The target was the transcriptional regulator MraZ from Acidithiobacillus ferrooxidans.

Target sequence: MFRGTHRHSLDSKGRMNVPARFRDWLNAHCDGQLVVTIDAQSQKGERCLVAYPLPTWEKVERRIAELPSNNPAARQFQRLFVGQSEELRLDAQARILLSPNLRKFAELDKELVLVGQIDKFEIWDAARWDACQETWLSGADGFACLGDLVL

Starting nanobody, numbered sequentially: AVQLQASGGGFVQPGGSLRLSCAASGFTTSLSSENWFRQAPGKEREFVSEIIRIFGVTYYADSVKGRFTISRDNSKNTVYLQMNSLRAEDTATYYCAKSLSFLDLSEEDLYWGQGTQVTVSS

A model of the two together, with the target as the first chain:
């Protein structure tokens, strides 16, 4: 499972490493195969990518395929979420190549943060992640949205 | 926090109608969905209906399709289940449930309300 925050670099060609624990899990369970797409709930200033192990993606994709083709909002969601998705495989150095479109969406620069989400992980620009995290932890609406949550 | 309150259950004769309500409070996203499930005594809980907030798309179990209608009133943050042409096999405790994203595929990701009893008998 994917846990924690991990800082990595994006090279000039758009390659990034994954943490060794993420690599080991991906190689053991799905032969290093994953799908990267945009985060469907991203807002301006909080844009990120989401990486799904291939088996998890196949379940998500089946759910999306059930949406009716005659619903305009569902079609737009499919164009963006599925249409921007890229099937990738870890190379021998545990790297993946992020396309220019994905890098532009998440406004990625040279430094990245990977955020574990149990069965998937997010890919953030490091500066943007730090700014968002500061807002979430120190703002009036930080942990307030968790007030009734029983952990 | 997400809180759900289901109401509107009761006794009804076969062929009758009931409308269940589920008032929700707390956090909601554009990808949220609201669901109805039911559980008859001695049976597993089963899916009844879903409405996905951003699309307005509705889904129904085959056993209720054409008889039940799910709807939302955004101004009251309330989801309804209109149940028509009720049958004895519709007797169950009905639960409303909310997902913060319709892409979350496990019942473990749902926020559940308390159940309301529906009894269909002559």
């Amino acid at each position: 499972m994917f846990r924690g925050t991990h800082r990595h670099s994006l090279d000039s060609k758009g390659r990034m490493n994954v943490p060794a624990r993420f690599r080991d899990w991906l190689n053991a369970h799905c032969d290093g195969q994953l799908v990267v797409t945009i985060d469907a709930q991203s807002q301006k200033g909080e844009r990120c990518l989401v990486a799904y192990p291939l088996p998890t993606w196949e379940k998500v994709e089946r759910r999306i395929a059930e949406l009716p083709s005659n619903n305009p909002a569902a079609r737009q969601f499919q164009r963006l979420f599925v249409g921007q998705s890229e099937e990738l495989r870890l190379d021998a150095q545990a790297r993946i190549l992020l396309s220019p479109n994905l890098r532009k969406f998440a406004e990625l620069d040279k430094e990245l943060v990977l955020v574990g989400q149990i069965d998937k992980f997010e890919i953030w620009d490091a500066a943007r992640w730090d700014a968002c995290q500061e807002t979430w932890l120190s703002g009036a609406d930080g942990f307030a949205c968790l007030g009734d949550l029983v952990l | 926090a997400v809180q759900l309150q289901a109401s509107g259950g009761g006794f009804v004769q076969p062929g009758g109608s009931l409308r269940l309500s589920c008032a929700a409070s707390g956090f909601t996203t554009s990808l949220s969905s609201e669901n109805w499930f039911r559980q008859a005594p001695g049976k597993e809980r089963e899916f009844v209906s879903e409405i996905i907030r951003i699309f307005g798309v509705t889904y129904y179990a085959d056993s209720v399709k054409g008889r039940f209608t799910i709807s939302r009133d955004n101004s009251k943050n309330t989801v309804y289940l209109q149940m028509n042409s009720l049958r004895a096999e519709d007797t169950a405790t009905y639960y409303c449930a909310k997902s913060l994203s319709f892409l979350d595929l496990s019942e473990e990701d749902l926020y559940w309300g308390q159940g309301t009893q529906v009894t269909v008998s002559s």

Every structure and binding effect described here was computed rather than measured.

## Positions 29, 57 and 106

The first mutant changed the binder's threonine 29 to phenylalanine, valine 57 to threonine and serine 106 to histidine. It ranked about level with the starting design, which remained the parent. In CDR1, Thr29 had rested against target Gln41, and the ring also reached Leu146, Gly147 and Leu149. Thr57 in CDR2 kept valine's contact with target Pro68, while His106 in CDR3 grazed target Asp119. The wider contact brought no net gain.

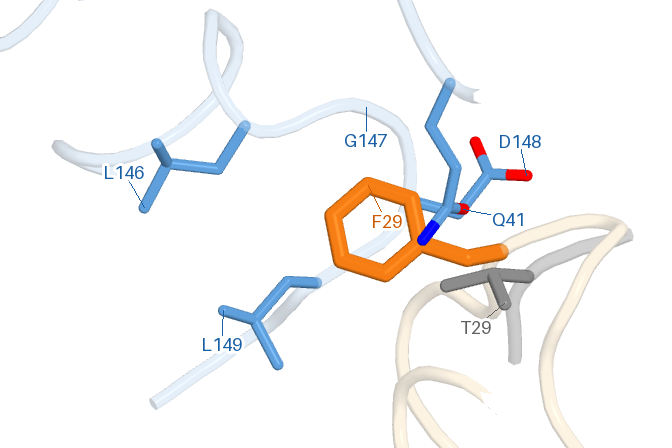
Threonine 29 to phenylalanine, with the old side chain gray, the new one orange, and target Gln41 and Leu146 through Leu149 blue. Each close-up shows one of several predicted models, with close polar atoms joined by dashes; only those that persist from model to model count as bonds in the text.

## Positions 29, 106 and 109

Combining threonine 29 to phenylalanine and serine 106 to histidine with aspartate 109 to leucine was expected to help slightly, and this mutant became the parent. The pose shifted, leaving Phe29 only brushing target Gln41. Two previously unengaged CDR3 positions found partners: His106 met target Asp119, and Leu109 met target Ile118. Leucine plausibly suited that hydrophobic neighbor better than aspartate, although this mutant did not isolate its effect.

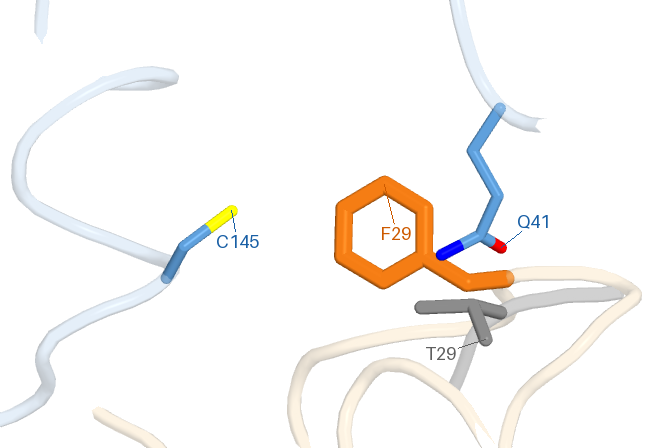
Threonine 29 to phenylalanine, with target Gln41 and Cys145.

## Positions 57, 106 and 109

Valine 57 to threonine, histidine 106 to serine and leucine 109 to glutamate were together computed to be neutral and were not kept. Thr57 still lay against target Pro68, but Ser106 and Glu109 had no steady partners. The pose moved and binder Phe27 picked up target Ala144, perhaps offsetting those losses.

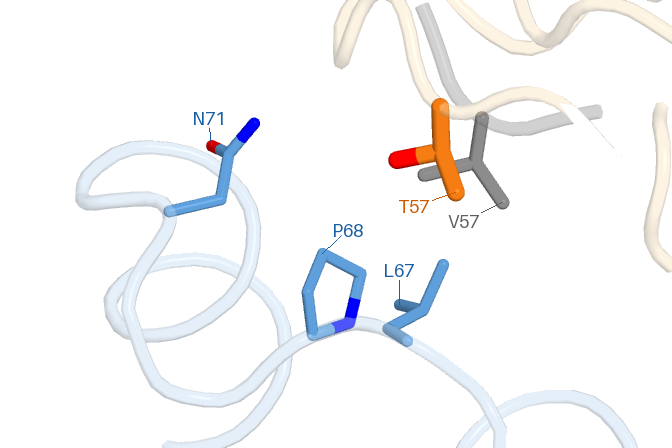
Valine 57 to threonine, with target Leu67, Pro68 and Asn71.

## Position 106

On its own, histidine 106 to serine ranked about the same as the parent, so histidine stayed. Serine gave up the contact with target Asp119, while binder Ala1 gained contacts with target Asp148 and Leu149. The histidine contact appeared dispensable in this parent.

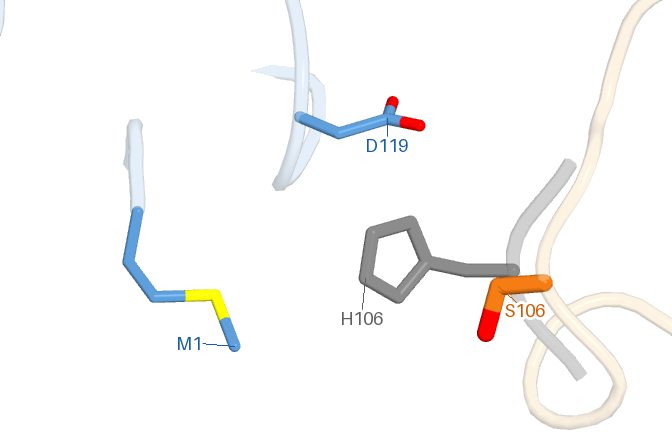
Histidine 106 to serine, with target Met1 and Asp119.

## Positions 53 and 99

The mutant carrying arginine 53 to proline in CDR2 and serine 99 to alanine in CDR3 ranked better and became the parent. Neither position had a steady target contact before or after. Elsewhere, binder His106 gained target Ile118, and binder Glu108 formed a salt bridge with target Arg3. An indirect effect on loop shape seemed plausible, but neither mutation could be credited separately.

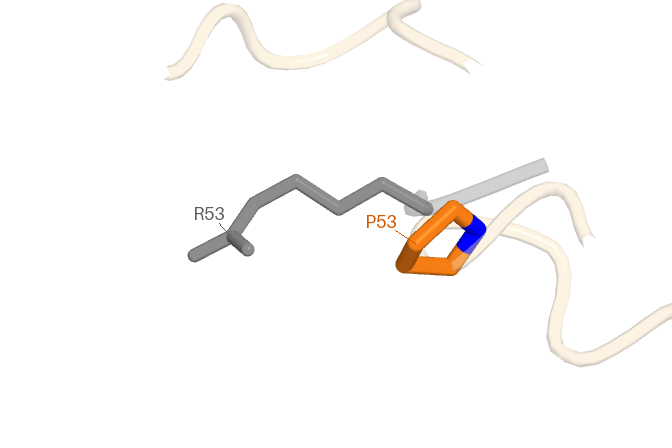
Arginine 53 to proline, with no target residue near enough to draw.

## Positions 27, 55 and 102

Changing phenylalanine 27 to isoleucine, phenylalanine 55 to tryptophan and phenylalanine 102 to valine was expected to hurt badly, and the parent stood. In the parent, Phe27 lay against target Leu149 and shared a backbone hydrogen bond with it. Phe55 sat among target Leu67, Ala73, Ala74 and Phe77, and Phe102 also engaged Leu67 and Phe77. The mutant could not be placed reliably. Enlarging one ring and removing its neighbor may have spoiled the fit to this hydrophobic patch, though any of the three mutations could have been responsible.

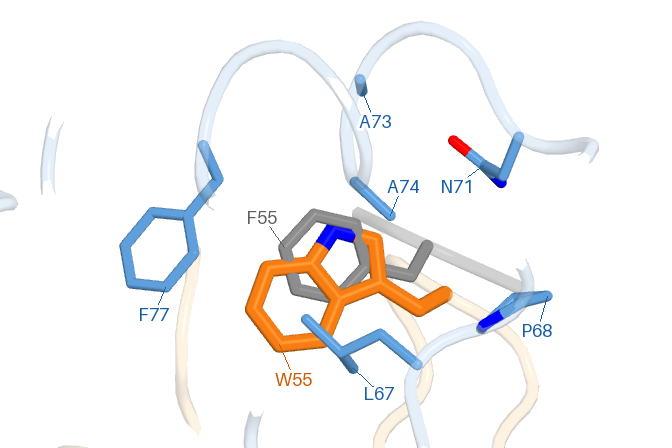
Phenylalanine 55 to tryptophan, with target Leu67, Pro68, Asn71, Ala73, Ala74 and Phe77.

## Positions 26, 27 and 104

Glycine 26 to phenylalanine, phenylalanine 27 to valine and aspartate 104 to threonine left the ranking essentially unchanged and were set aside. In CDR1, Phe26 firmed up a glancing contact with target Gly147, and Val27 met target Cys145 instead of Leu149. In CDR3, Thr104 lost aspartate's salt bridge to target Lys120. New contacts from binder Gln3 to target Asp148 and Leu149 may have compensated.

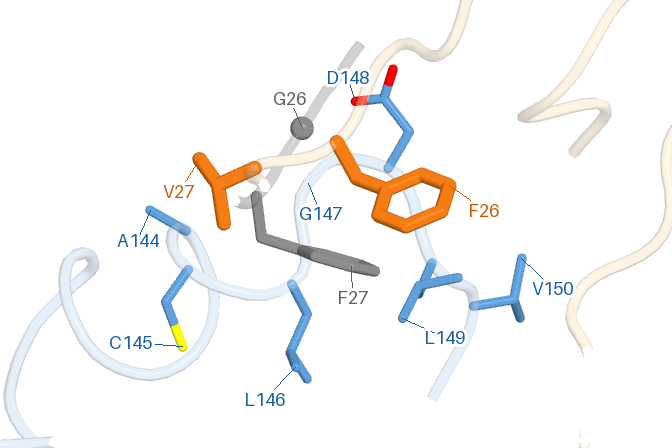
Phenylalanine 27 to valine and glycine 26 to phenylalanine, with target Ala144 through Val150.

## Position 107

Glutamate 107 to proline was computed to be favorable and was carried forward. Neither residue made steady contact with the target, but the adjacent His106 regained target Asp119. Proline restricts the backbone, so it may have held CDR3 in a useful shape; removing a negative charge could also have mattered.

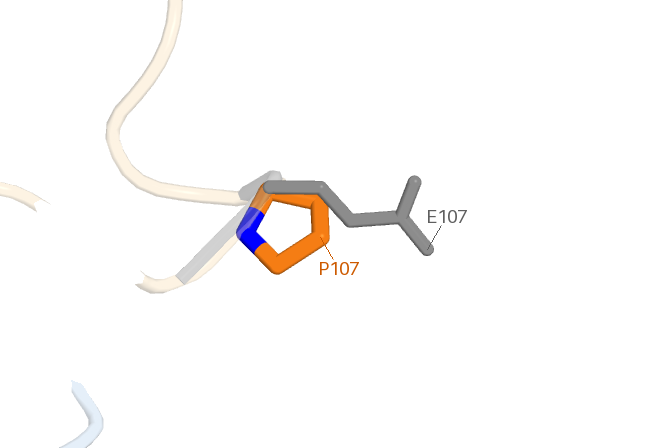
Glutamate 107 to proline, with no target residue close enough to show.

## Positions 29, 30 and 101

Together, phenylalanine 29 to serine, serine 30 to arginine and serine 101 to asparagine were expected to make little difference, and none was kept. All three positions had only skimmed target Gln41. Now Ser29 hydrogen-bonded to it, Arg30 and Asn101 leaned against it, and Arg30 bonded to the backbone of target Ala40. Binder Leu105 lost target Val60, however, and the new polar contacts may have done little more than replace bonds to water.

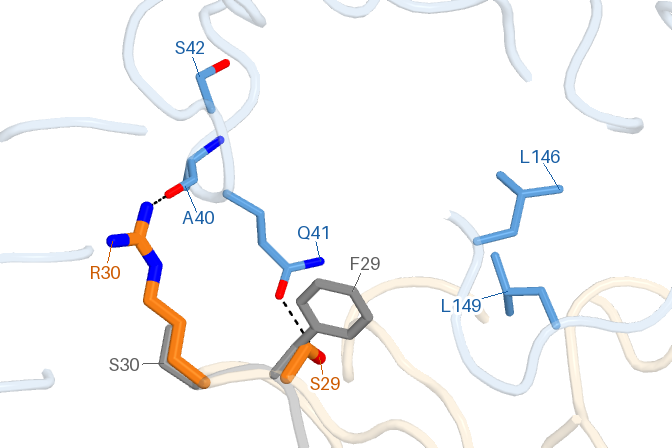
Serine 30 to arginine and phenylalanine 29 to serine, with target Ala40, Gln41, Ser42, Leu146 and Leu149.

## Position 101

Serine 101 to leucine ranked far worse and was dropped. The serine had made only marginal contact with target Gln41, and the mutant gave no trustworthy pose to explain the loss. Since asparagine had been tolerated alongside other mutations, leucine's hydrophobicity or shape seemed a likelier cause than size alone.

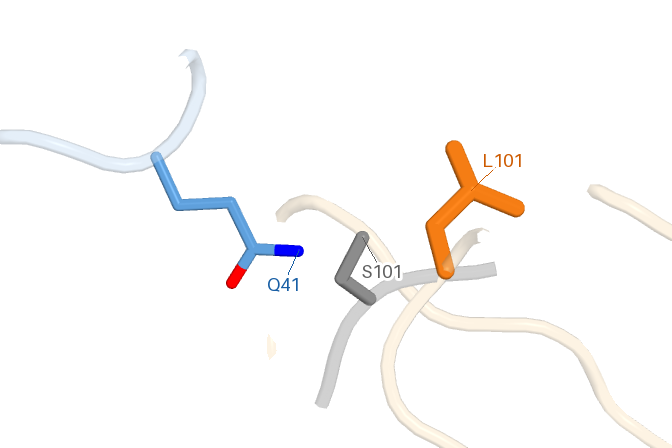
Serine 101 to leucine, with target Gln41.

## Position 104

Mutating aspartate 104 to tyrosine was computed to be unfavorable, so aspartate remained. The ring lay against target Lys120 but could not form the salt bridge, and binder Leu103 and His106 lost target Val60 and Asp119, respectively. Threonine had also broken the bridge in a neutral triple mutant, so tyrosine's bulk may have mattered alongside the lost charge.

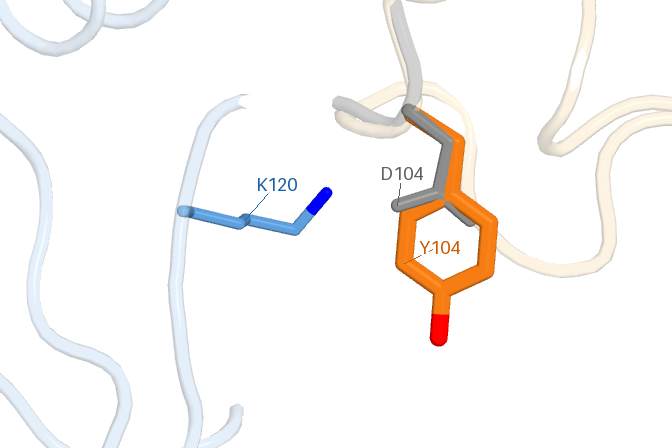
Aspartate 104 to tyrosine, with target Lys120.

## Position 105

Leucine 105 to tryptophan was expected to hurt and was not retained. Both side chains contacted Lys59, Val60 and Arg63 on a target helix. The larger ring found no new partner, while binder Leu103 lost target Ile64 and His106 lost target Asp119, suggesting that it unsettled its CDR3 neighbors.

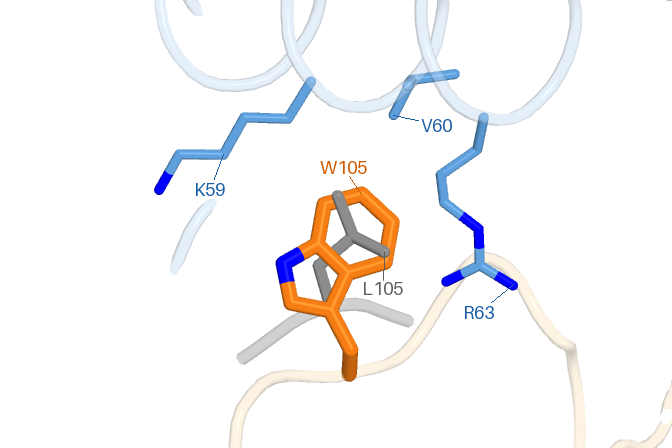
Leucine 105 to tryptophan, with target Lys59, Val60 and Arg63.

## Positions 31, 102 and 105

With leucine 31 to serine, phenylalanine 102 to tryptophan and leucine 105 to glutamine, the mutant ranked worse and was discarded. Ser31 still hydrogen-bonded to target Gln41 but lost leucine's contacts with Ala40 and Phe77. Trp102 kept the old contacts and added target Ile64, whereas Gln105 retained only a faint touch on target Arg63. Lost hydrophobic packing from the two leucines was a reasonable explanation, though the three effects could not be separated.

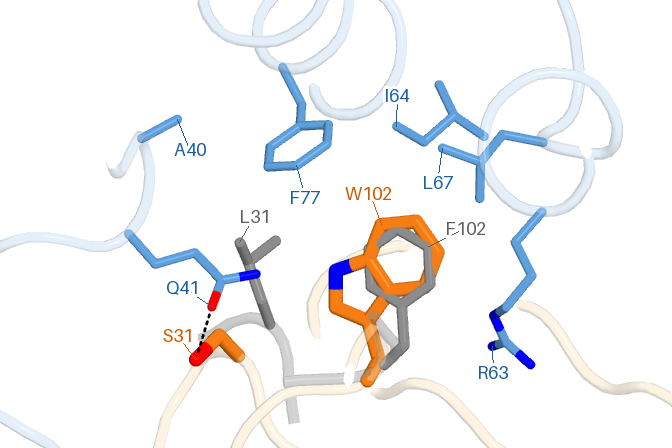
Phenylalanine 102 to tryptophan and leucine 31 to serine, with target Ala40, Gln41, Arg63, Ile64, Leu67 and Phe77.

## Position 109

Reverting leucine 109 to aspartate was computed to be strongly unfavorable, and leucine stayed. Packing against target Ile118 gave way to a carboxylate near target Asp119. The pose shifted, binder Asp104 lost its salt bridge, and His106 left target Ile118 and Asp119. Lost packing and charge repulsion probably contributed, but the cost seemed to depend on context: earlier designs had carried aspartate or glutamate here with little or no penalty.

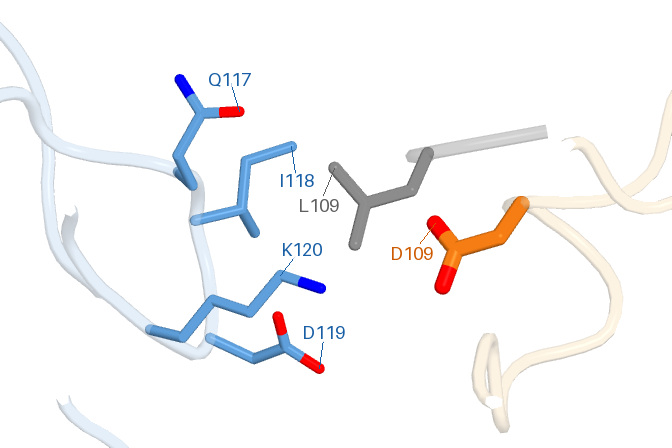
Leucine 109 to aspartate, with target Gln117 through Lys120.

## Positions 27, 50 and 106

Phenylalanine 27 to glutamate, glutamate 50 to asparagine and histidine 106 to tryptophan together ranked far worse, leaving the parent in place. In that parent Phe27 had no steady partner, Glu50 in CDR2 formed a salt bridge with target Arg63, and His106 contacted target Met1, Ile118 and Asp119. The mutant's placement was too uncertain to interpret, so a broken bridge or crowding by tryptophan remained conjecture.

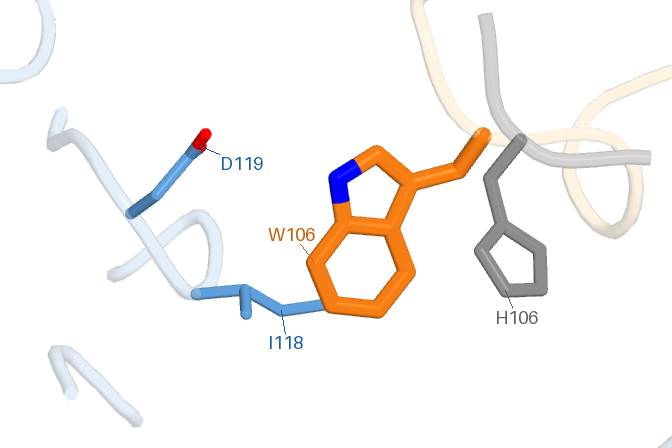
Histidine 106 to tryptophan, with the old binder laid onto the new pose beside target Ile118 and Asp119.

## What the predictions favored

The best design was the parent established by glutamate 107 to proline, which also carried Phe29, Pro53, Ala99, His106 and Leu109. It ranked far better than the start, and its interface was predicted with moderate confidence.

Final sequence: AVQLQASGGGFVQPGGSLRLSCAASGFTFSLSSENWFRQAPGKEREFVSEIIPIFGVTYYADSVKGRFTISRDNSKNTVYLQMNSLRAEDTATYYCAKALSFLDLHPELLYWGQGTQVTVSS

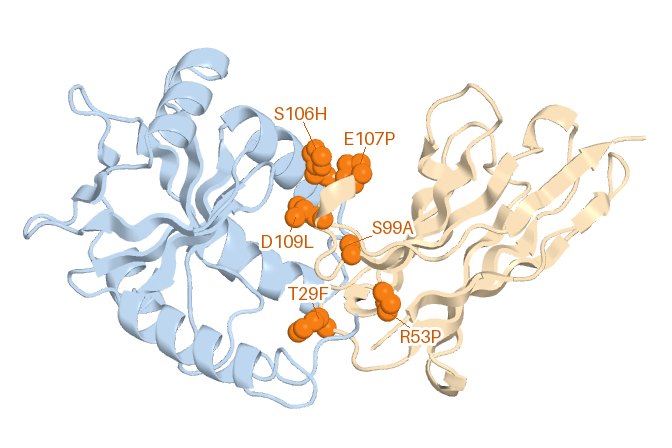
The final complex, with the target pale blue, the binder pale orange and side chains that differ from the start as orange spheres.

The predictions favored keeping a hydrophobic face against the target's helices: binder Phe55 and Phe102 on target Leu67 and Phe77, Leu103 among target Val60, Ile64, Phe77 and Phe81, and Leu105 along target Lys59, Val60 and Arg63. Binder Leu31 extended this face to target Ala40 and Gln41. Acidic side chains at binder positions 50, 104 and 108 paired with target Arg63, Lys120 and Arg3, respectively.

The gains were associated with leucine at binder position 109, facing target Ile118, and with loop residues that made no steady contact: Pro107, and Pro53 together with Ala99. Extra CDR1 contacts brought no evident benefit. In the final binder, the predictions argued against leucine at 101, tyrosine at 104, tryptophan at 105 and aspartate at 109.